Target, a MoaF-like domain-containing protein from Hyphomicrobiales: MTKHCLPVGLEIDVSYPNFHVSLSLLSASLLQFEIKEGPFARTEIVVIEVLPLGNGVFIMSWREKDGATVTNVQDYDRGLVYSFATLPMDSSCE

Starting antibody Fv, each chain numbered sequentially: VH: EVQLVESGGGLVQPGGSLRLSCAASGFSLDVRSIHWVRQAPGKGLEWVASIFATFGLTSYADSVKGRFTISADTSKNTAYLQMNSLRAEDTAVYYCARNRKFRFRPGRSDISLDYWGQGTLVTVSS VL: DIQMTQSPSSLSASVGDRVTITCRASQSTSSYVAWYQQKPGKAPKLLIYSDTTLQSGVPSRFSGSRSGTDFTLTISSLQPEDFATYYCQQSNSYSPSLTFGQGTKVEIK

Predicted structure:
């Protein structure tokens, strides 16, 4: 059942209204993200958990070095995402 | 260098079959989807089908559903379009094209085709 | 299903002219538009994606914009190599399908 795993080497961009993030899947459990500009600009490697939902839809979640948590629902069938993040000072409504 | 090369076009009678190939180089079908787009003589572009092989995702235009089957062999980095029960209105140049690197947006699709092959002509005529 | 209607179907223009091509979606849409150029006997070439973003290697005289369900491709100063047919294309946020406009042929006056 190879369809339940994201391919290593996958690169995607996620475009939010106020900033852009580049994601690179380095291994089954390691993701590099890069934010090039703005107050959150940085590159970080995070340990991810991935839950396949079927039909090319995946939940991906991780914790960042500053304590933030991110959960993405990635839909490769329709080419869209839903993202949720929390920070030590919560900004989940964004 | 990214390249896509279509082959397998030709002359076929109505009701016949052809299989088109789209050989990709310079990138892997593991991380990109392939689209077939056709253009009837003197007409515009019409999307036909797509495949994202790694996820087993396929989609078809209503005009070809049940007659055409898209597939891929990732070990050969090649996509295929099996065309059955061909009709005169299927006469067209068939292009394969690559999905641009995914740019995911919250709740909005953003798909475009950044590299195209040169096309292969399919003529369905008695 | 989303339908894309381009206008005009064809136009005649001179080198140096400002050219505007409009594509209208049949419904308010949650997805982005791409623009392609096609010269006779050649495959289409991506010009603009994500409504307004120029593809690498495309001259800056090309630009795209969006207002509601109206999408516009503008060529600020038409060059001899710009005589071609132009297509808009939208993806469907509800199913993995693509829709092209019927095309706009730009001819020399």
């Amino acid at each position: 059942m190879t369809k339940h795993c994201l391919p290593v080497g996958l690169e995607i961009d996620v475009s939010y209204p106020n900033f852009h993030v580049s994601l690179s899947l380095l291994s089954a459990s390691l993701l590099q993200f890069e934010i090039k500009e703005g107050p959150f600009a940085r590159t970080e490697i995070v340990v991810i958990e991935v839950l396949p939902l079927g039909n090319g839809v995946f939940i991906m979640s991780w914790r960042e070095k500053d304590g933030a948590t991110v959960t993405n629902v990635q839909d490769y069938d329709r080419g869209l995402v839903y993202s949720f993040a929390t920070l030590p000072m919560d900004s989940s409504c964004e | 260098e990214v390249q896509l090369v279509e082959s397998g076009g030709g002359l076929v009678q109505p009701g016949g079959s052809l299989r088109l190939s789209c050989a990709a180089s310079g990138f892997s079908l593991d991380v990109r989807s392939i689209h077939w787009v056709r253009q009837a003589p003197g007409k515009g572009l019409e999307w036909v089908a797509s495949i994202f092989a790694t996820f087993g995702l396929t989609s078809y235009a209503d005009s070809v559903k049940g007659r055409f089957t898209i597939s891929a062999d990732t070990s050969k980095n090649t996509a295929y379009l099996q065309m059955n029960s061909l009709r005169a209105e299927d006469t067209a140049v068939y292009y394969c094209a690559r999905n641009r690197k995914f740019r995911f947006r919250p709740g909005r699709s953003d798909i475009s085709l950044d590299y195209w092959g040169q096309g292969t002509l399919v003529t369905v005529s008695s | 299903d989303i339908q894309m209607t381009q206008s005009p179907s064809s136009l005649s223009a001179s080198v140096g002219d400002r050219v505007t091509i409009t594509c209208r979606a049949s419904q308010s849409t949650s997805s982005y538009v791409a623009w392609y150029q096609q010269k006779p006997g050649k495959a289409p070439k991506l010009l603009i994606y994500s409504d307004t973003t120029l593809q690498s290697g495309v001259p800056s005289r090309f630009s795209g914009s969006r207002s509601g369900t109206d999408f516009t491709l503008t060529i600020s100063s038409l060059q001899p190599e710009d005589f071609a047919t132009y297509y808009c294309q939208q993806s469907n946020s509800y199913s993995p399908s693509l829709t092209f406009g019927q095309g706009t042929k730009v001819e020399i006056k």

All structures and outcomes here were computational predictions, and none was tested experimentally.

## Round 1

H:D30S removed a charge from CDR-H1, where H:Asp30 only grazed target Pro7 (H: and L: mark the binder's heavy and light chains, and unprefixed residues are the target's). The predicted binding outcome was a wash against the starting design, which remained the working design. Serine also grazed Pro7, and H:Phe52 lost its contact with Tyr76. The charge apparently mattered little at this edge.

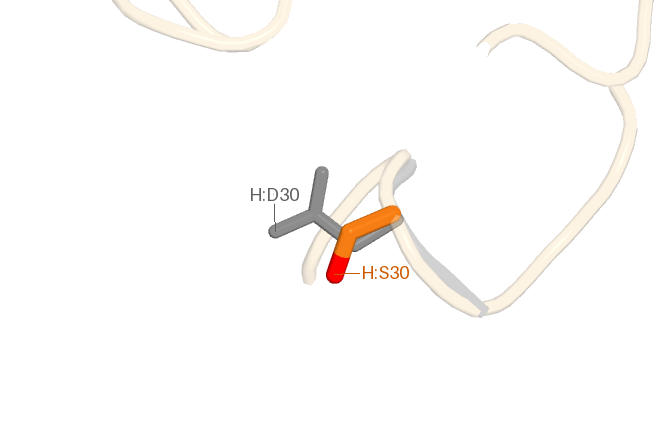
H:D30S, with the old side chain gray and the new orange; target residues, blue in the close-ups, are too distant to appear here. Dashes in these pictures mark polar contacts in a single prediction; the text counts only contacts that most of the models share.

## Round 2

H:R105L, H:S109I and L:S93T were combined. In CDR-H3, H:Arg105 had contacted Ser15 and hydrogen-bonded backbone to backbone with Val81, while H:Ser109 bonded to the Arg78 backbone. L:Ser93 in CDR-L3 brushed Arg78 and Leu80.

The modelled complex was likely looser than with the working design, which was kept. The variant could not be placed reliably. Losing two polar side chains may have hurt, but no substitution was isolated.

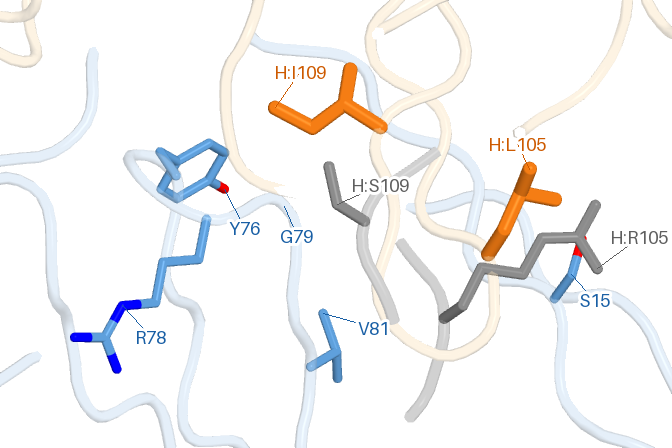
H:R105L and H:S109I, with target Ser15, Tyr76, Arg78, Gly79 and Val81.

## Round 3

H:L57T replaced a CDR-H2 leucine resting against Asn55 and Asp77. The variant was predicted to bind about as tightly as the working design and was not adopted. Threonine kept both contacts and hydrogen-bonded to Asp77, while H:Ile111 settled against Arg78 and Gly79. The new bond may merely have repaid the cost of displacing water.

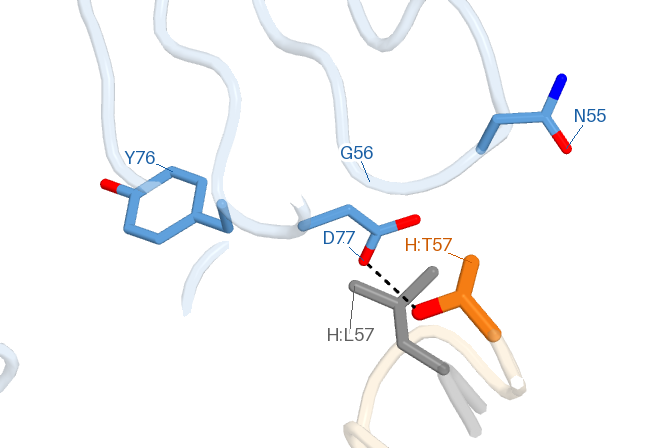
H:L57T, with target Asn55, Gly56, Tyr76 and Asp77.

## Round 4

H:G56A altered a CDR-H2 glycine with no consistent target contact, and H:I111E a CDR-H3 residue skimming Arg78. When both were introduced, predicted binding declined sharply, and they were dropped. No dependable pose emerged. Alanine may have strained a turn that needed glycine, or glutamate may have disturbed the loop's hydrophobic packing.

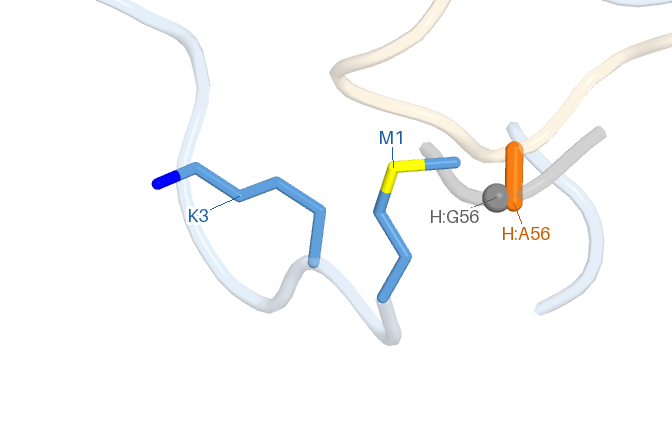
H:G56A, with target Met1 and Lys3.

## Round 5

H:F55W and H:F102H exchanged two aromatic rings. H:Phe55 in CDR-H2 had lain against Leu6, Gly56, Phe58 and Tyr76. H:Phe102 in CDR-H3 touched Ile12, Tyr76 and Gly79 and paired its backbone with Asp13.

The prediction flagged a possible large affinity loss, so the working design stood. The variant's placement was uncertain. Tryptophan's bulk or histidine's polarity could each have suited these largely hydrophobic sites poorly.

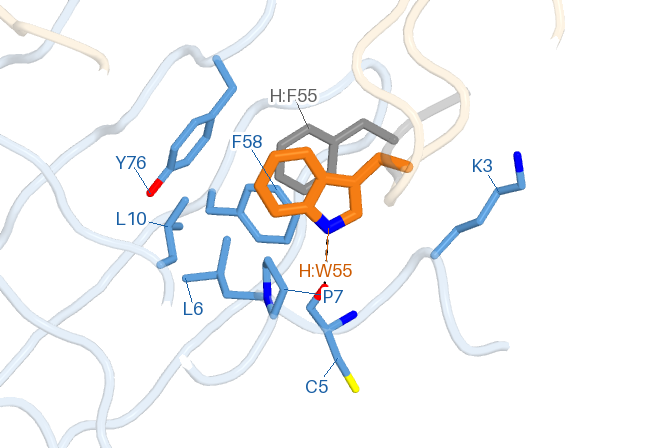
H:F55W, with target Lys3, Cys5, Leu6, Pro7, Leu10, Phe58 and Tyr76.

## Round 6

H:P106I replaced a CDR-H3 proline lying against Tyr16. The computed outcome was a wash, and proline stayed. Isoleucine held Tyr16 and also reached Ser83, suggesting that the position needed no proline ring but gained little from extra contact.

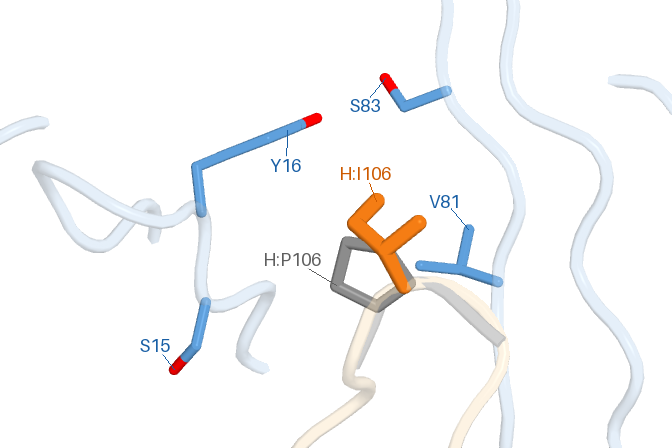
H:P106I, with target Ser15, Tyr16, Val81 and Ser83.

## Round 7

L:S93D put an acid in place of the serine that brushed Arg78 and Leu80. The predicted complex was likely looser than the working design's, and the substitution was discarded. No trustworthy pose was found, and serine's faint contacts did not explain the loss. A nearby arginine was evidently not enough to make a negative charge useful.

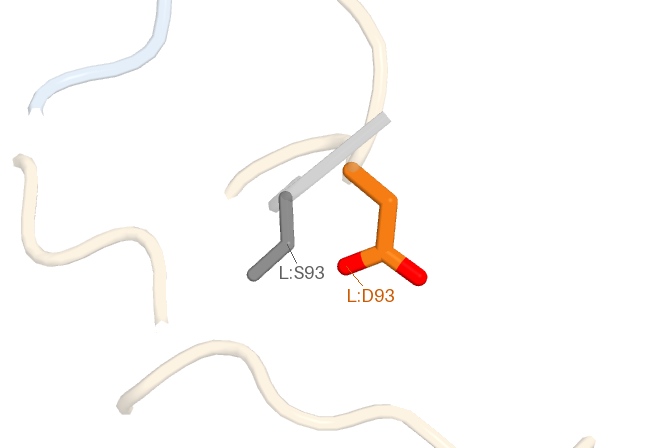
L:S93D, with no target residue near enough to draw.

## Round 8

H:F55Y added a hydroxyl to the ring beside Leu6 and Phe58, while H:K101I and H:R103S removed two CDR-H3 charges. H:Lys101 had contacted Glu11 and Ile12 and formed a salt bridge with Asp13. H:Arg103 lay against Asp13 and Ser15.

The variant was predicted to bind far less tightly than the working design and was set aside. Its pose was unresolved. Stripping positive charge from an acidic stretch was one plausible cause, and crowding at H:55 another.

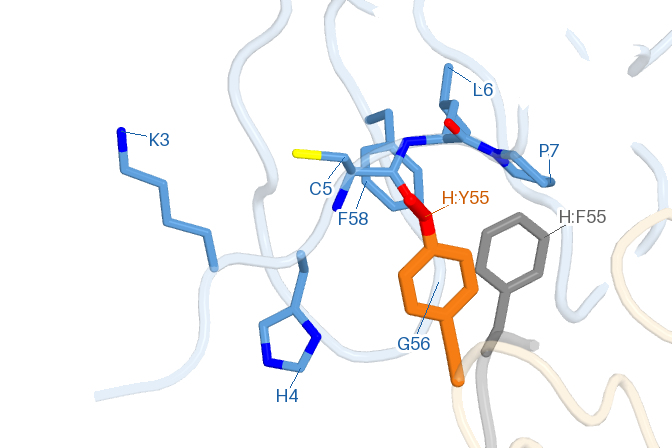
H:F55Y, with target Lys3, His4, Cys5, Leu6, Pro7, Gly56 and Phe58.

## Round 9

H:F104T shrank a central CDR-H3 residue. H:Phe104 had nestled among Ile12, Gln74, Tyr76, Gly79, Leu80 and Val81, with backbone hydrogen bonds to Asp13 and Ser15. With threonine introduced, predicted binding declined, so phenylalanine was retained. The variant had no reliable placement, perhaps because a short, polar side chain left this pocket underfilled.

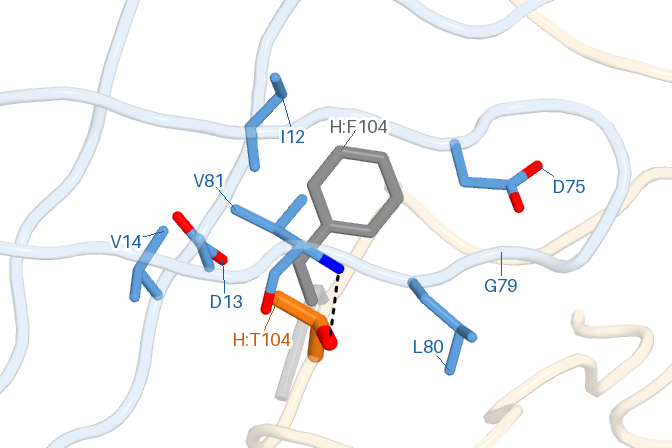
H:F104T, with target Ile12, Asp13, Val14, Asp75, Gly79, Leu80 and Val81.

## Round 10

H:F104L, H:R105T and H:G107R reworked CDR-H3. H:Phe104 had filled the pocket by Ile12 and Tyr76, H:Arg105 touched Ser15, and both H:Arg105 and H:Gly107 bonded to Val81 through their backbones. The prediction flagged a possible affinity gain, and this variant became the working design.

Leucine kept both backbone bonds and all of phenylalanine's neighbors except Leu80. H:Thr105 paired its backbone with Gly79 as well as Val81, while H:Arg107 only grazed Leu80. H:Lys101 drew closer against Asp13, but H:Phe102 left Gly79 and H:Ser109 lost its bond to Arg78. Leucine apparently filled the pocket adequately, and threonine, which favors extended backbones, may have aided strand pairing. The credit could not be divided.

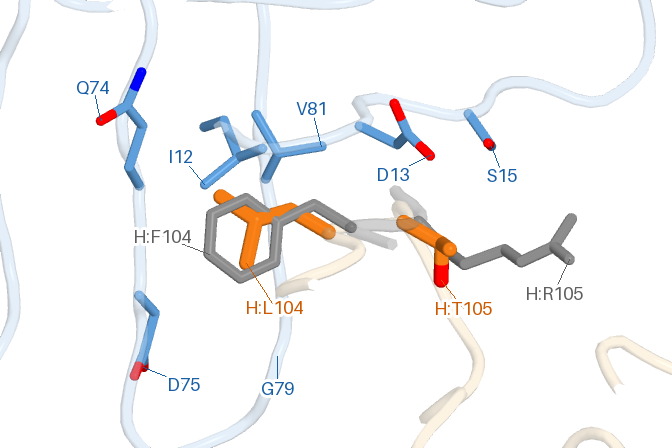
H:F104L and H:R105T, with target Ile12, Asp13, Ser15, Gln74, Asp75, Gly79 and Val81.

## Round 11

H:R32S, H:R103Y and H:T105P came together. H:Arg32 in CDR-H1 had no regular target partner, H:Arg103 touched Asp13 and hydrogen-bonded to Ser15, and H:Thr105 paired with Gly79 and Val81.

The predicted outcome was a large loss, leaving the working design unchanged. No convincing pose resulted. Proline lacks the amide hydrogen used in strand pairing, which made it a suspect, though two positive charges had also gone.

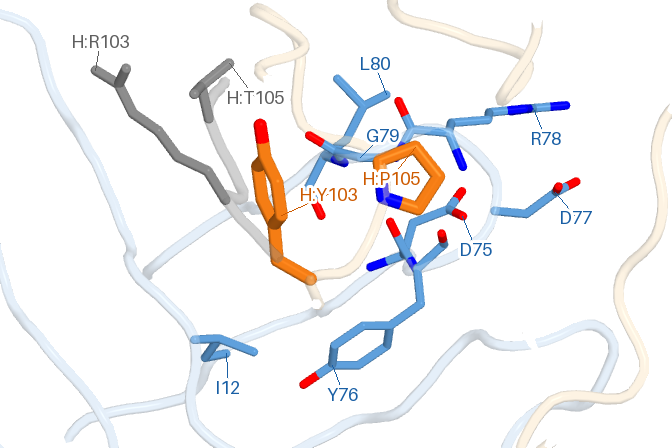
H:R103Y and H:T105P laid onto the earlier design's pose, with target Ile12, Asp75, Tyr76, Asp77, Arg78, Gly79 and Leu80.

## Round 12

H:F102Y, H:P106D and H:R108E made CDR-H3 more acidic and added a hydroxyl. H:Phe102 had contacted Ile12, Tyr76 and the Asp13 backbone, H:Pro106 lay on Tyr16, and H:Arg108 skimmed Gly79. The modelled complex was likely looser than the working design's, and none was kept.

Tyrosine bonded to the Tyr76 backbone and touched Gly79 but left Ile12. Aspartate lost Tyr16, and glutamate found no lasting partner. H:Arg100 gained a salt bridge with Asp13, while H:Leu57 left Asn55. The lost hydrophobic packing may have outweighed the new polar bonds.

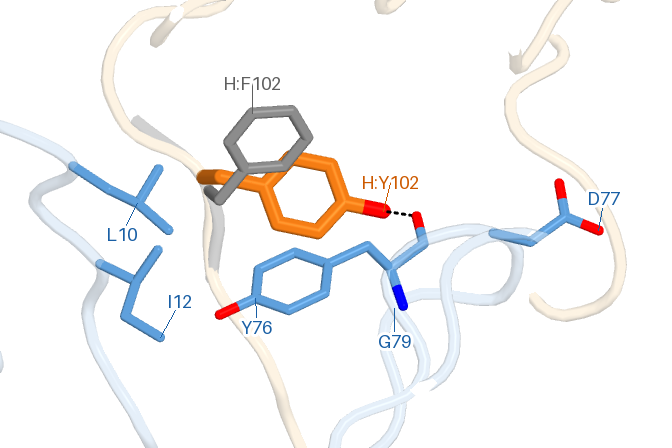
H:F102Y, with target Leu10, Ile12, Tyr76, Asp77 and Gly79.

## Round 13

H:G56L and H:P106Y enlarged the noncontacting CDR-H2 glycine and the proline on Tyr16. The variant was predicted to bind less tightly than the working design and was not carried forward.

Leucine reached Met1. Tyrosine spread across Tyr16, Pro17, Val81, Tyr82 and Ser83 and paired its backbone with Ser15, and H:Leu104 added Val14 and Leu80. However, H:Val31 lost Pro7 and Leu10, and H:Thr54 lost Pro7. The gains around CDR-H3 seemed to come at the expense of the other heavy loops.

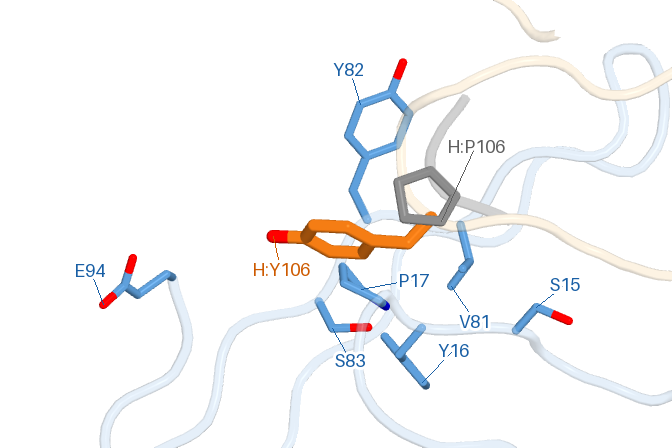
H:P106Y, with target Ser15, Tyr16, Pro17, Val81, Tyr82, Ser83 and Glu94.

## Round 14

H:F55L replaced the CDR-H2 ring then touching Leu6, Pro7, Gly56, Phe58 and Tyr76. When it was introduced, predicted binding improved greatly, and the variant became the working design.

Leucine kept Leu6, Phe58 and Tyr76 and gave up the others, while neighboring H:Thr54 gained a backbone hydrogen bond to His4. A smaller hydrophobic side chain probably let the loop seat better, consistent with the losses in variants carrying tryptophan or tyrosine here.

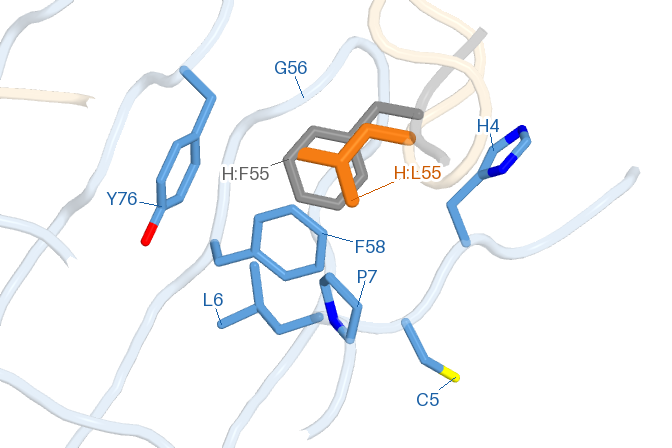
H:F55L, with target His4, Cys5, Leu6, Pro7, Gly56, Phe58 and Tyr76.

## Round 15

H:F102Y added a hydroxyl to the ring against Ile12 and Tyr76, and H:T105V removed one from the residue paired with Gly79 and Val81. The prediction flagged a possible large affinity loss, and both were dropped.

Tyrosine preserved the old contacts and again bonded to the Tyr76 backbone, and H:Ser109 regained its bond to Arg78. Valine paired only with Val81. Since valine resembles threonine in shape, threonine's hydroxyl may have mattered, but tyrosine had now appeared in two losing variants. These modest contact changes did not explain so large a drop.

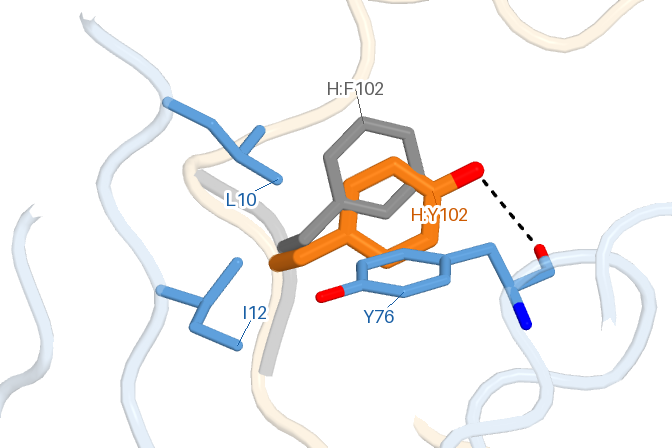
H:F102Y, with target Leu10, Ile12 and Tyr76.

## Round 16

H:N99Q and H:K101R lengthened two CDR-H3 side chains. H:Asn99 had no persistent target contact, while H:Lys101 lay along Glu11, Ile12 and Asp13, forming a salt bridge with Asp13. The predicted outcome was a gain, and both entered the working design.

Glutamine likewise stayed off the target. Arginine formed salt bridges with both Glu11 and Asp13 and bonded to the Ile12 backbone, and H:Arg103 packed against Ser15. Arginine's broad guanidinium group plausibly served both acids at once, though an indirect contribution from glutamine could not be excluded.

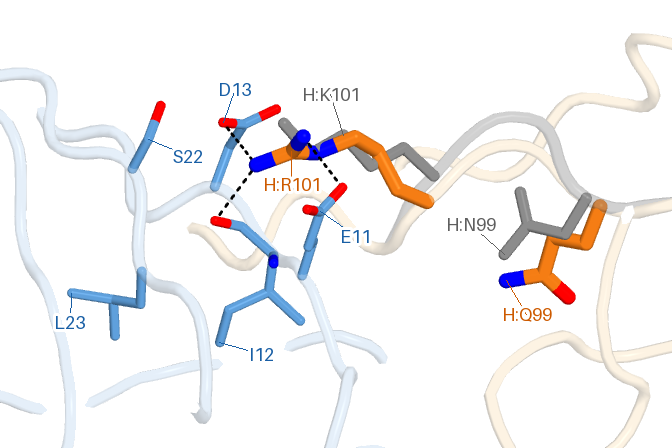
H:K101R and H:N99Q, with target Glu11, Ile12, Asp13, Ser22 and Leu23.

## The resulting design

The best design carried H:F55L, H:N99Q, H:K101R, H:F104L, H:R105T and H:G107R. It had a confidently modelled interface and was predicted to bind far better than the starting antibody.

Final sequence: VH: EVQLVESGGGLVQPGGSLRLSCAASGFSLDVRSIHWVRQAPGKGLEWVASIFATLGLTSYADSVKGRFTISADTSKNTAYLQMNSLRAEDTAVYYCARQRRFRLTPRRSDISLDYWGQGTLVTVSS VL: DIQMTQSPSSLSASVGDRVTITCRASQSTSSYVAWYQQKPGKAPKLLIYSDTTLQSGVPSRFSGSRSGTDFTLTISSLQPEDFATYYCQQSNSYSPSLTFGQGTKVEIK

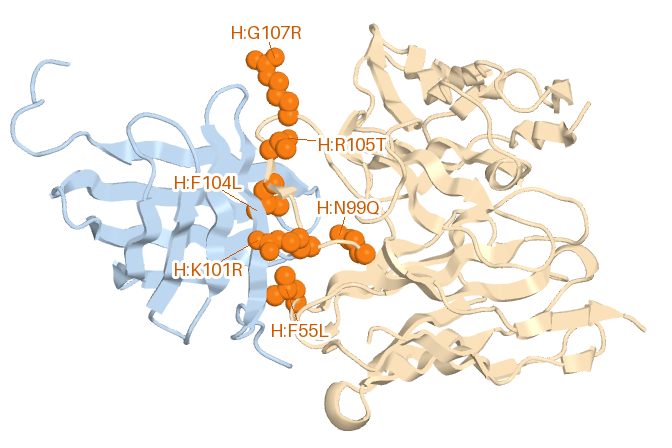
The final complex, with the target pale blue, the binder pale orange and the changed side chains as orange spheres.

## What the predictions favored

The predictions favored a CDR-H3 that paired with the target's strands, through the backbones of H:102 and H:104 at Asp13 and Ser15, and of H:105 at Gly79 and Val81. The preferred side chains were arginine at H:101 and H:103 facing the acidic stretch, phenylalanine at H:102, a substantial hydrophobic residue such as leucine at H:104, and threonine at H:105.

At the second patch, they favored leucine at H:55 against Leu6, Phe58 and Tyr76, the clearest single gain. H:Val31 and H:Thr54 covered Pro7, and H:Thr54 and H:Gly56 bonded to His4. H:30, H:57 and H:106 each tolerated a substitution without benefit.

Threonine at H:104 and aspartate at L:93 were each disfavored alone. Evidence from combined substitutions also argued, less firmly, against larger rings at H:55, polar rings at H:102, replacing H:Gly56, removing the charges at H:101 and H:103, placing proline or aliphatic residues at H:105, and adding acids to CDR-H3. Extra contacts alone were a poor guide to predicted binding.